# Antibody side chains at the helical face of a Bacteroidales bundle protein

An aspartate near the end of a helix marks the site examined here, on a four helix bundle protein from Bacteroidales. Beside it runs a helical face of leucines, aromatic rings and polar side chains, against which an antibody Fv was modelled. All structures and binding effects described here were predicted by computation, and none should be taken as an experimental result.

Target sequence: MNSEKFATADFVNKLSIALKECNETLYWLNILHDTEYVSKEQYDSMNTDCQELLALLIASIKTTKQNKEIK

Starting Fv: VH: EVQLVESGGGLVKPGGSLKLSCTASGFYFSGSNMSWVRQTPEKRLEWVAFIKYDGSEKYYPDTVKGRFTISRDNAENTLYLQMSSLKSEDTAIYYCARLWLNNPYYWGLGTTLTVSS VL: DIQMTQSPSSLSASLGGRVTITCKASQDIGYYLAWYQHKPGKGPRLLIHYAMLAVPGIPSRFSGSGSGRDYSFSISNLEPEDVATYYCLQNLKGYSFGAGTKLELK

A model of the two together, with the target as the first chain:
């Protein structure tokens, strides 16, 4: 149980890092899309995947923090 | 170099009509969802219309539904807002906005509509 | 229809200080909340999206937090360029802006 609390904190930290990277990826995809460096099909696919990942990361952090409500 | 240039604003009497235009450059307009957002004289921001990149979906708040029509011409990189049955509460600065992740992100400088008798 | 109640309507704060603005949604909007800065003569500038994620390139002194119905936006180390009106926006169902908070420096 105590090791789960520290693992939960580390897990949240790793998810937060991934969330920041996903946010930056979406930002750069927007630039690549706006400059037509990627096709619309490439953009739609990658952008959708990244947005789904972002949503999952946000939900996972929220759920993990709620499960951490030991106090 | 994203540019959104709104035009077509002016003074109109209540019940009148007006069509706003927004010319886009510096981004992939025909792949971008777009919106119109207005700022009232009281400095409130109000969403007015949404259009999907291919024009297949359009959405409006109840305050303008049935009176306003958003449209786009992807060959001319131009967004439009046709407004009819104008009311004094439609007086505002109207902004053209390119959406990113469904949030207005690139905005023009706006064009002013005044509805007054 | 989701109502956003933003407070306060105006703020006056000292250079280098910290301010906090709040928005309350009429229903749970999750993380579908953004914060905008608006200066006269320009279009609004997106600062924060997903309630707490700064748009890349936005100074770190801008931050957002909250979930459910209750959200906060803070500016630390206030600079003269931060004089503006700030708005929250929900985009879960349509779009609803808060009424705005006008920030001035003392």
């Amino acid at each position: 149980m105590n090791s789960e609390k520290f693992a939960t904190a580390d897990f949240v930290n790793k998810l937060s890092i991934a969330l920041k990277e996903c946010n930056e990826t979406l930002y750069w995809l927007n630039i690549l899309h706006d400059t037509e460096y990627v096709s619309k099909e490439q953009y739609d696919s990658m952008n959708t995947d990244c947005q789904e990942l972002l949503a999952l990361l946000i939900a996972s952090i929220k759920t993990t923090k709620q499960n951490k409500e030991i106090k | 170099e994203v540019q959104l240039v709104e035009s077509g604003g002016g003074l109109v009497k209540p019940g009148g009509s007006l069509k706003l235009s927004c010319t886009a450059s510096g981004f992939y307009f025909s792949g971008s969802n777009m919106s119109w957002v207005r700022q009232t004289p009281e400095k409130r921001l109000e969403w007015v219309a949404f259009i999907k990149y291919d024009g297949s979906e359009k959405y409006y708040p109840d305050t303008v539904k049935g009176r306003f029509t958003i449209s786009r011409d992807n060959a001319e990189n131009t967004l439009y807002l046709q407004m009819s049955s104008l009311k004094s509460e439609d007086t505002a600065i109207y902004y053209c906005a390119r959406l990113w992740l469904n949030n207005p992100y690139y905005w023009g400088l706006g064009t002013t509509l005044t509805v007054s008798s | 229809d989701i109502q956003m109640t933003q407070s306060p309507s105006s703020l006056s704060a000292s250079l280098g200080g910290r301010v906090t603005i709040t928005c309350k949604a009429s229903q749970d909007i999750g993380y579908y909340l953004a914060w905008y800065q608006h200066k006269p003569g320009k279009g609004p500038r997106l600062l924060i999206h997903y309630a707490m994620l700064a748009v890349p390139g936005i100074p770190s002194r801008f931050s957002g937090s909250g979930s459910g119905r209750d959200y906060s936006f803070s500016i630390s180390n206030l600079e003269p360029e931060d004089v503006a009106t700030y708005y929250c926006l929900q985009n879960l169902k349509g779009y609803s802006f808060g009424a705005g908070t006008k920030l001035e420096l003392k």

Numbering is sequential along each chain. Antibody residues are labelled heavy or light, and unlabelled residues belong to the target. In each round, replacements were made in the parent sequence, the best design up to that point.

At the outset, heavy CDR-H1 lay against His33, Asp34 and Glu36, while CDR-H3 reached Leu26, Tyr27, Asn30, Asp34 and Gln51. The light chain met Leu19, Asn23, Glu24, Tyr27, Leu54, Ala55 and Ile58, mostly through CDR-L2.

## 1. Heavy W100N + light Y31I + light Y50I

The binder bearing heavy W100N + light Y31I + light Y50I was predicted to engage the target far less tightly than the parent sequence. Heavy Trp100 had covered Leu26, Tyr27 and Asn30, light Tyr31 had rested on Ala55 and Ile58, and light Tyr50 on Leu54 and Ile58. The variant could not be placed reliably. Removing these rings probably cost much buried surface, although their shares could not be separated. The parent sequence was kept.

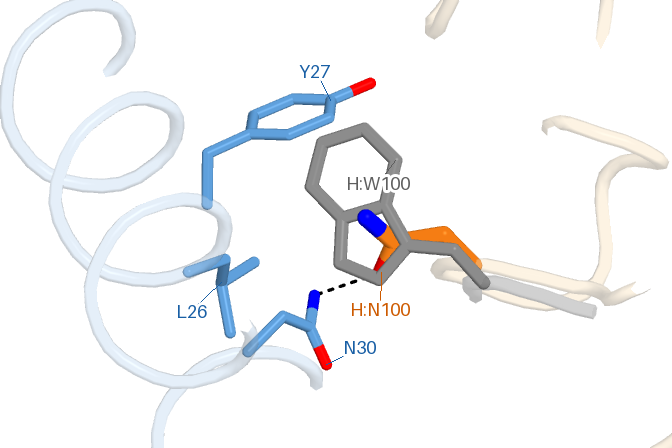
Heavy W100N beside Leu26, Tyr27 and Asn30, with the old side chain gray, the new one orange and target residues blue. These views use one predicted model apiece and draw its polar contacts as dashes; the discussion ignores those that don't recur across predictions.

## 2. Heavy Y28A

Following heavy Y28A, the modelled complex was about equally stable. Heavy Tyr28, in CDR-H1, had lain against His33 and Glu36 and shared a backbone hydrogen bond with Asp34, whereas alanine only grazed His33 and Asp34. The tyrosine apparently contributed little net benefit in this background. The replacement was not adopted.

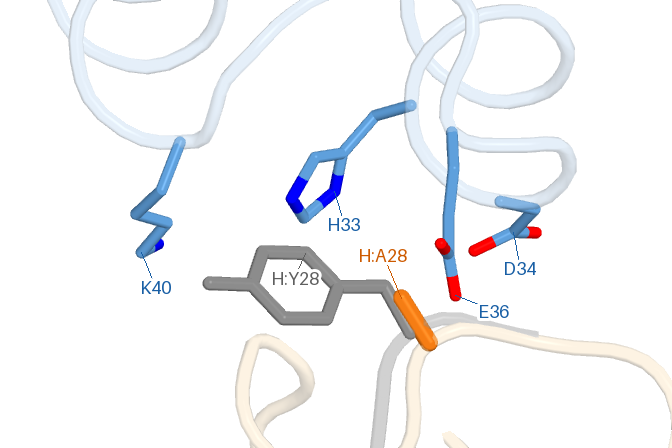
Heavy Y28A with His33, Asp34, Glu36 and Lys40.

## 3. Heavy Y28E + heavy Y106E

Heavy Y28E + heavy Y106E gave a weaker predicted hit than the parent sequence. Besides the ring at heavy position 28, this removed heavy Tyr106, which had brushed Asn30 and Asp34 from CDR-H3. No dependable binding geometry emerged. Since alanine had been tolerated at heavy position 28, repulsion between the new carboxylates and Asp34 or Glu36 was a plausible cause. Both replacements were discarded.

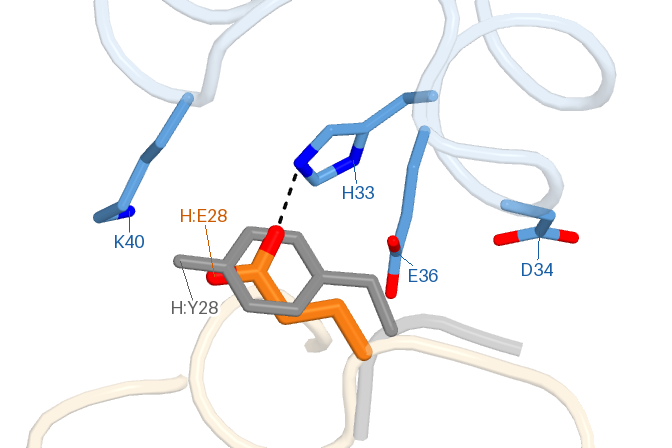
Heavy Y28E with His33, Asp34, Glu36 and Lys40.

## 4. Heavy Y28F + light P56Y

Heavy Y28F + light P56Y was predicted to enhance affinity relative to the parent sequence. Heavy Phe28 lay against Asp34 as well as His33 and Glu36, and the backbone of heavy Gly31 gained a hydrogen bond to Lys40. In CDR-L2, light Tyr56 kept the proline's contacts with Glu24 and Tyr27 and extended to Trp28. A larger ring may have suited that aromatic patch, but neither replacement was tested alone. The pair entered the parent sequence.

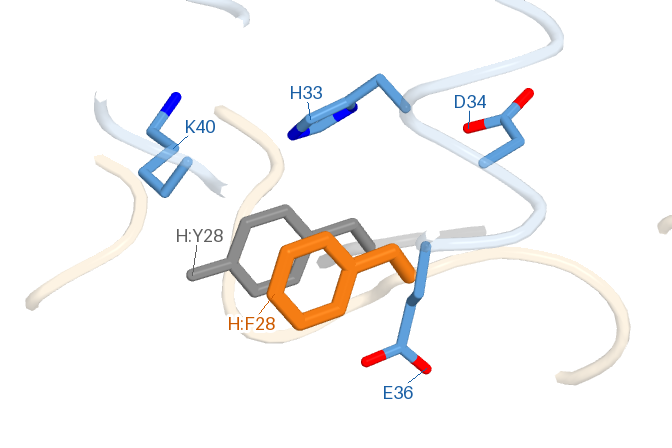
Heavy Y28F with His33, Asp34, Glu36 and Lys40.

## 5. Heavy G31V

With heavy G31V, the binder was expected to engage the target less tightly than the parent sequence. The glycine backbone had been hydrogen-bonded to His33 and Lys40, and valine offered only side-chain packing against them. Heavy Phe28 also lost its packing on Asp34, although heavy Tyr106 gained a hydrogen bond to Asn30. The branched side chain probably hindered the close approach of CDR-H1, and glycine was retained.

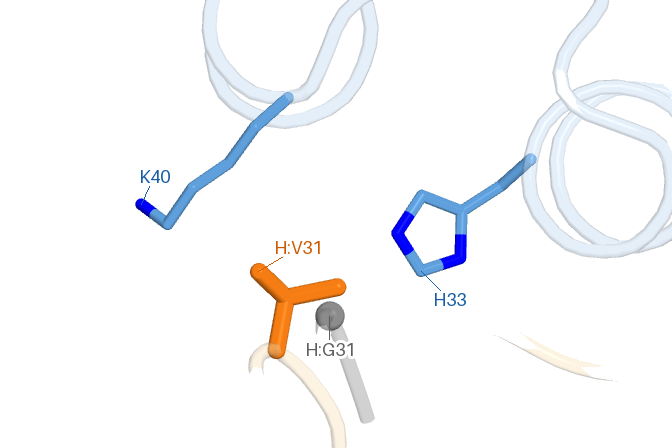
Heavy G31V with His33 and Lys40.

## 6. Heavy R98K

After heavy R98K, the complex was computed to be far more stable. Like the arginine before it, this CDR-H3 lysine formed a hydrogen bond to Asn30 and a salt bridge with Asp34. The only added contact was heavy Tyr106 settling against Asp34. The compact ammonium group may have left more room than the broad guanidinium, but the contacts did not fully explain so large an effect. Lysine was carried forward.

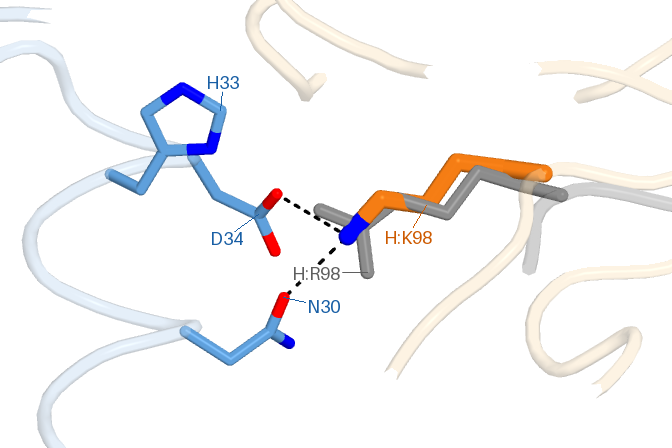
Heavy R98K with Asn30, His33 and Asp34.

## 7. Heavy S32N

The binder with heavy S32N was a predicted hit comparable to the parent sequence. Serine had made only glancing contact with His33, and asparagine was similarly marginal against His33 and Asp34. The longer polar side chain found no hydrogen-bonding partner on the target, consistent with a peripheral position in CDR-H1. Serine stayed.

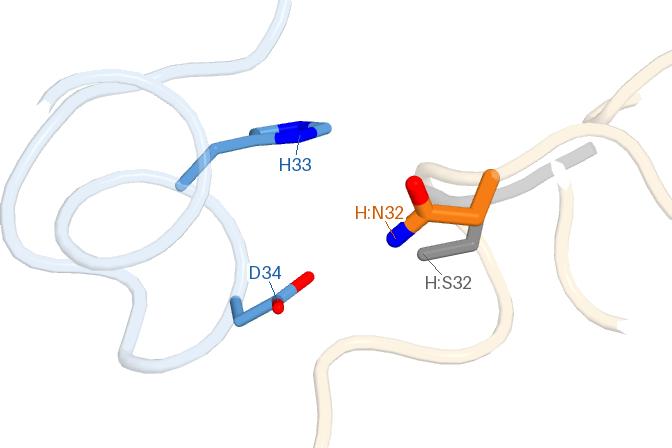
Heavy S32N with His33 and Asp34.

## 8. Heavy Y106K + light Y31S + light Y56Q

Heavy Y106K + light Y31S + light Y56Q was predicted to reduce affinity compared with the parent sequence. Heavy Tyr106 had both packed against Asp34 and hydrogen-bonded to it, yet lysine made no lasting contact despite its complementary charge. Light Ser31 lost Ile58, light Gln56 kept Tyr27 but neither Glu24 nor Trp28, and light Met52 shifted from Ile58 to Leu19. Reduced aromatic coverage was a likely explanation, and the set was dropped.

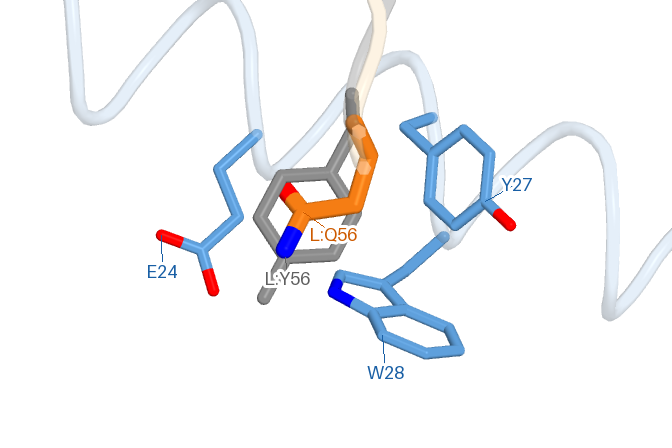
Light Y56Q with Glu24, Tyr27 and Trp28.

## 9. Heavy Y53D + heavy L101H + light Y56M

The binder carrying heavy Y53D + heavy L101H + light Y56M engaged the target far less tightly than the parent sequence in the prediction. In CDR-H2, heavy Asp53 exchanged the tyrosine's packing on Lys40 for a salt bridge, while heavy Gly31 lost its bond to that lysine. Heavy His101 still met Leu26 and Gln51, adding a hydrogen bond to the latter, and light Met56 kept the tyrosine's partners.

These contacts accounted poorly for the loss. The new polar interactions may not have repaid the cost of shedding water, particularly beside Leu26. None of the replacements was kept.

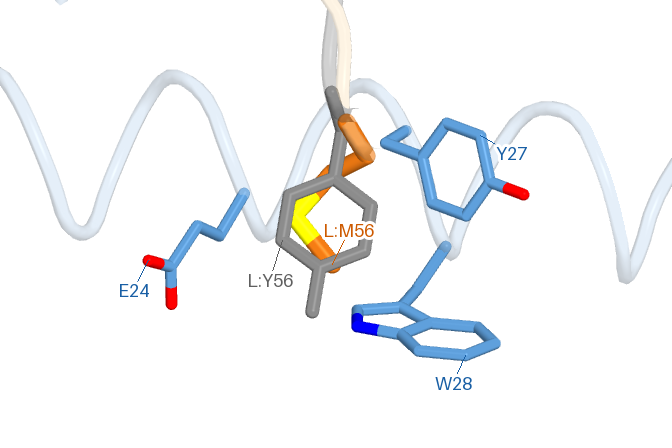
Light Y56M with Glu24, Tyr27 and Trp28.

## 10. Heavy N33D + light M52I + light A54S

Following heavy N33D + light M52I + light A54S, the predicted complex was more stable. Heavy position 33 had no persistent target contact before or after. Light Ile52 only skimmed Leu19 and Ile58, where methionine had rested on Ile58, and light Ser54 preserved the backbone hydrogen bond to Asn23. New hydrogen bonds appeared nearby, from light Tyr50 to Gln51 and from light Tyr56 to Glu24. This suggested an indirect improvement in the seating of CDR-L2, attributable to no single replacement. All three joined the parent sequence.

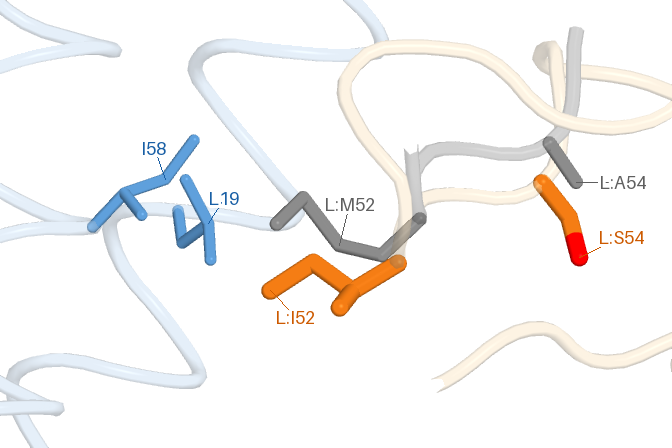
Light M52I and light A54S with Leu19 and Ile58.

## 11. Heavy F28R + heavy Y106F

Heavy F28R + heavy Y106F produced a computed hit on a par with the parent sequence. Arginine preserved the phenylalanine's packing on His33, Asp34 and Glu36 and its backbone bond to Asp34, and added a hydrogen bond to the Val38 backbone. Heavy Phe106, lacking a hydroxyl, lost the hydrogen bond to Asp34 and most of its contact there. A gain and a loss may have cancelled, or both may have been minor. The parent sequence stood.

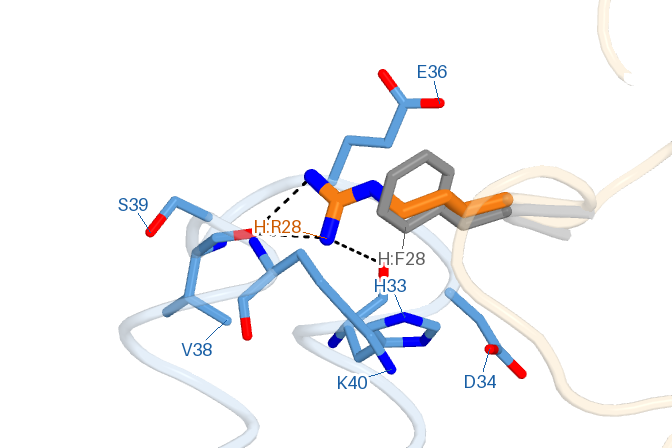
Heavy F28R with His33, Asp34, Glu36, Val38, Ser39 and Lys40.

## 12. Heavy W100F + light Y56P + light K93S

Against the parent sequence, heavy W100F + light Y56P + light K93S was predicted to reduce affinity sharply. Heavy Phe100 met Leu26, Tyr27 and Asn30 as tryptophan had, though with a smaller ring. Light Pro56 retained Tyr27 but lost Glu24 and Trp28, and light position 93, in CDR-L3, had no stable contact in either form. Heavy Tyr106 also left Asp34, and light Tyr50 lost its bond to Gln51. Shrinking the side chains around Tyr27 may have loosened the wider interface. The variant was set aside.

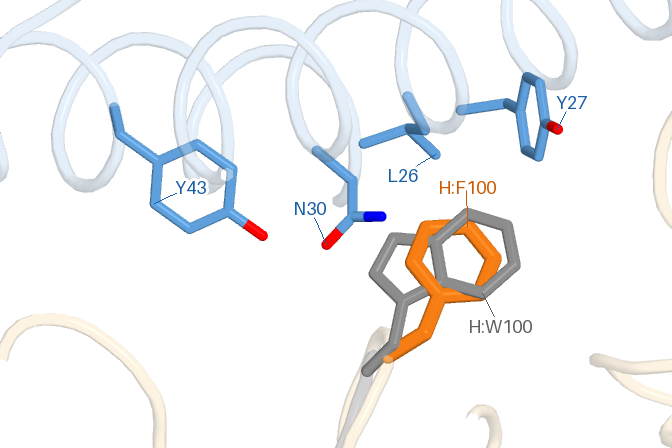
Heavy W100F with Leu26, Tyr27, Asn30 and Tyr43.

## 13. Heavy K98R + light Y56P

The binder bearing heavy K98R + light Y56P was modelled as engaging the target less tightly than the parent sequence. Arginine maintained the interactions with Asn30 and Asp34 and even added a hydrogen bond to His33. Proline touched Glu24 and Tyr27, but lacked the tyrosine's hydrogen bond to Glu24 and its reach to Trp28. The result agreed with rounds 4 and 6, although the loss could not be divided between the reversions. Neither was adopted.

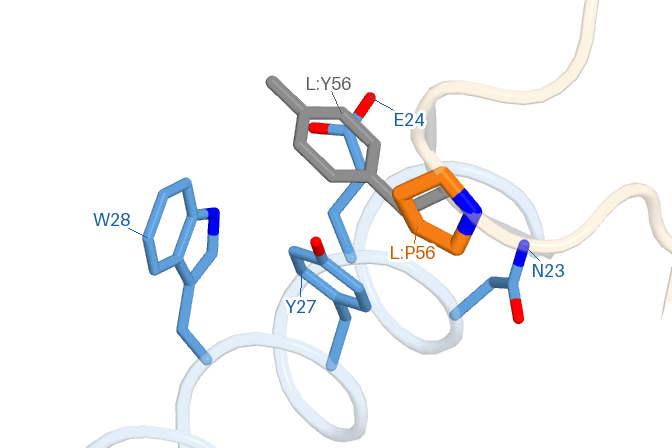
Light Y56P with Asn23, Glu24, Tyr27 and Trp28.

## 14. Heavy F28T + light S54A

With heavy F28T + light S54A, the computed complex was less stable. Threonine kept only His33, giving up Glu36 and both the packing and the backbone bond at Asp34. Heavy Gly31 also lost its bond to His33, whereas light Ala54 still bonded to Asn23 through its backbone. The visible losses lay in CDR-H1, but the earlier tolerance of heavy Ala28 argued against blaming size alone, and the light chain replacement may have contributed. The parent sequence was retained.

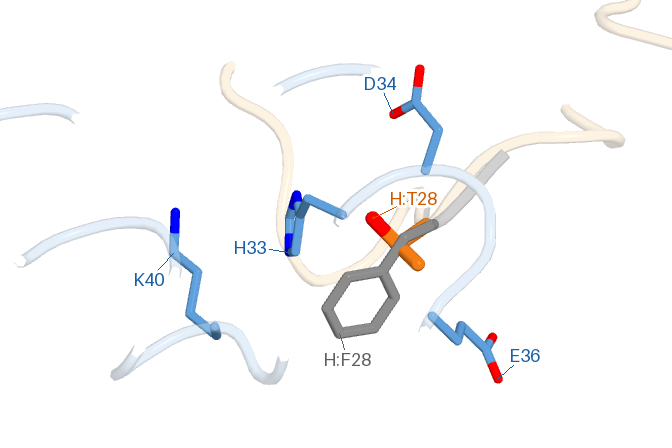
Heavy F28T with His33, Asp34, Glu36 and Lys40.

## 15. Heavy F28Y + heavy G31L + light S54N

Heavy F28Y + heavy G31L + light S54N yielded a far weaker predicted hit than the parent sequence. Heavy Leu31 pressed against His33 and Lys40 without the glycine's backbone bonds, and heavy Tyr28 kept only Glu36. Light Asn54 maintained the backbone bond to Asn23, but light Tyr56 lost its bond to Glu24 and heavy Tyr106 its packing on Asp34. The resemblance to round 5 suggested crowding at heavy position 31 as one cause. The set was rejected.

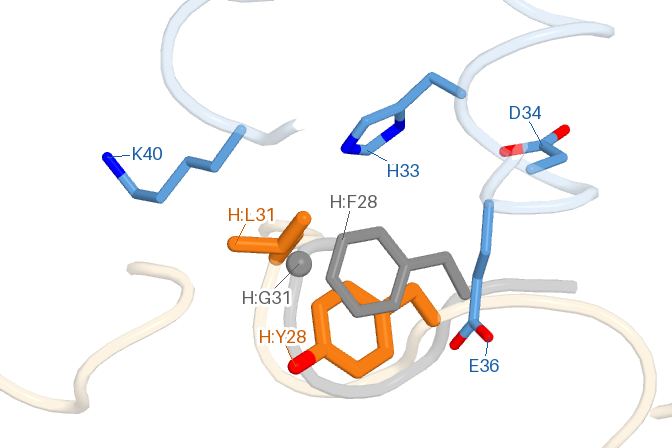
Heavy F28Y and heavy G31L with His33, Asp34, Glu36 and Lys40.

## 16. Heavy L101A

Heavy L101A was predicted to reduce affinity greatly relative to the parent sequence. This CDR-H3 leucine had nestled against Leu26 and Gln51, which alanine scarcely reached, and the hydrogen bond from light Tyr56 to Glu24 also disappeared. As the only replacement, it isolated the importance of this side chain, which probably filled a space that a methyl group left open. Leucine was kept.

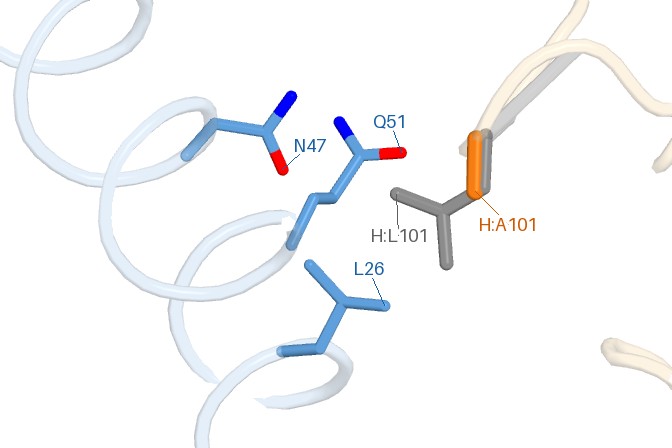
Heavy L101A with Leu26, Asn47 and Gln51.

## 17. Heavy L101I + light Y50W + light Y56S

The binder with heavy L101I + light Y50W + light Y56S was expected to engage the target less tightly than the parent sequence. Heavy Ile101 preserved contact with Leu26 and Gln51. Light Trp50 spread across Gln51, Leu54, Ala55 and Ile58 but lacked the tyrosine's hydrogen bond to Gln51, and light Ser56 retained only Tyr27. Broader packing at one position apparently did not offset the losses elsewhere, and the parent sequence remained.

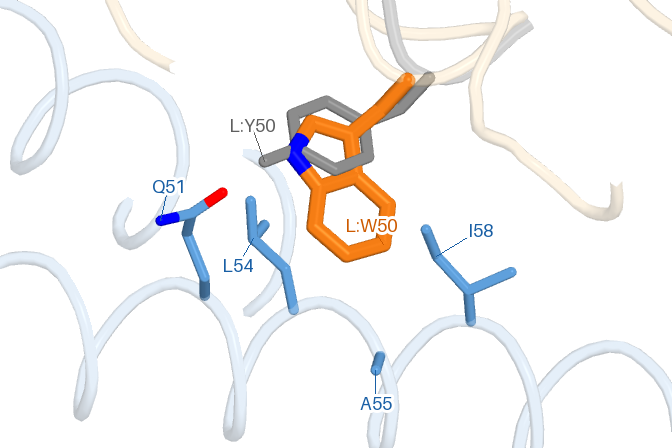
Light Y50W with Gln51, Leu54, Ala55 and Ile58.

## The resulting design and the preferences of the site

The best design was that of round 10, which differed from the start by heavy Y28F + heavy N33D + heavy R98K + light M52I + light A54S + light P56Y. It was predicted to bind far better than the starting Fv, and its interface was modelled with confidence.

Final Fv: VH: EVQLVESGGGLVKPGGSLKLSCTASGFFFSGSDMSWVRQTPEKRLEWVAFIKYDGSEKYYPDTVKGRFTISRDNAENTLYLQMSSLKSEDTAIYYCAKLWLNNPYYWGLGTTLTVSS VL: DIQMTQSPSSLSASLGGRVTITCKASQDIGYYLAWYQHKPGKGPRLLIHYAILSVYGIPSRFSGSGSGRDYSFSISNLEPEDVATYYCLQNLKGYSFGAGTKLELK

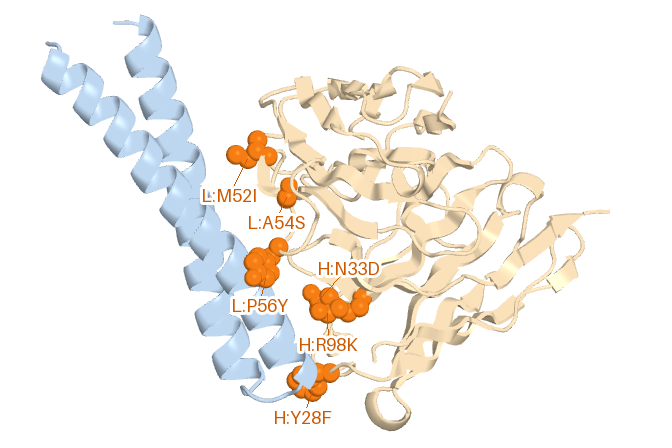
The final complex, with the target pale blue, the binder pale orange and side chains that differ from the start as orange spheres.

The clearest predicted preferences came from single replacements: lysine over arginine at heavy position 98, facing Asn30 and Asp34; leucine over alanine at heavy position 101, against Leu26 and Gln51; and glycine over valine at heavy position 31, whose backbone bonded to His33 and Lys40.

On the less direct evidence of combined replacements, the predictions favored large aromatic side chains along the helices. These were heavy Trp100 over Leu26, Tyr27 and Asn30, light Tyr56 across Glu24, Tyr27 and Trp28, and light Tyr31 and light Tyr50 around Ile58. Heavy Tyr53 beside Lys40 and heavy Tyr106 beside Asp34 also remained. Heavy positions 28 and 32 appeared more permissive, and light position 54 bonded to Asn23 through its backbone with every side chain tried.

The predictions argued against acidic side chains near Asp34 and Glu36, bulk at heavy position 31, and smaller side chains over Leu26, Tyr27 and Trp28. Overall, they favored a binder that covered the helical face closely and met Asp34 with a lysine, while an added hydrogen bond or salt bridge was no assurance of improvement.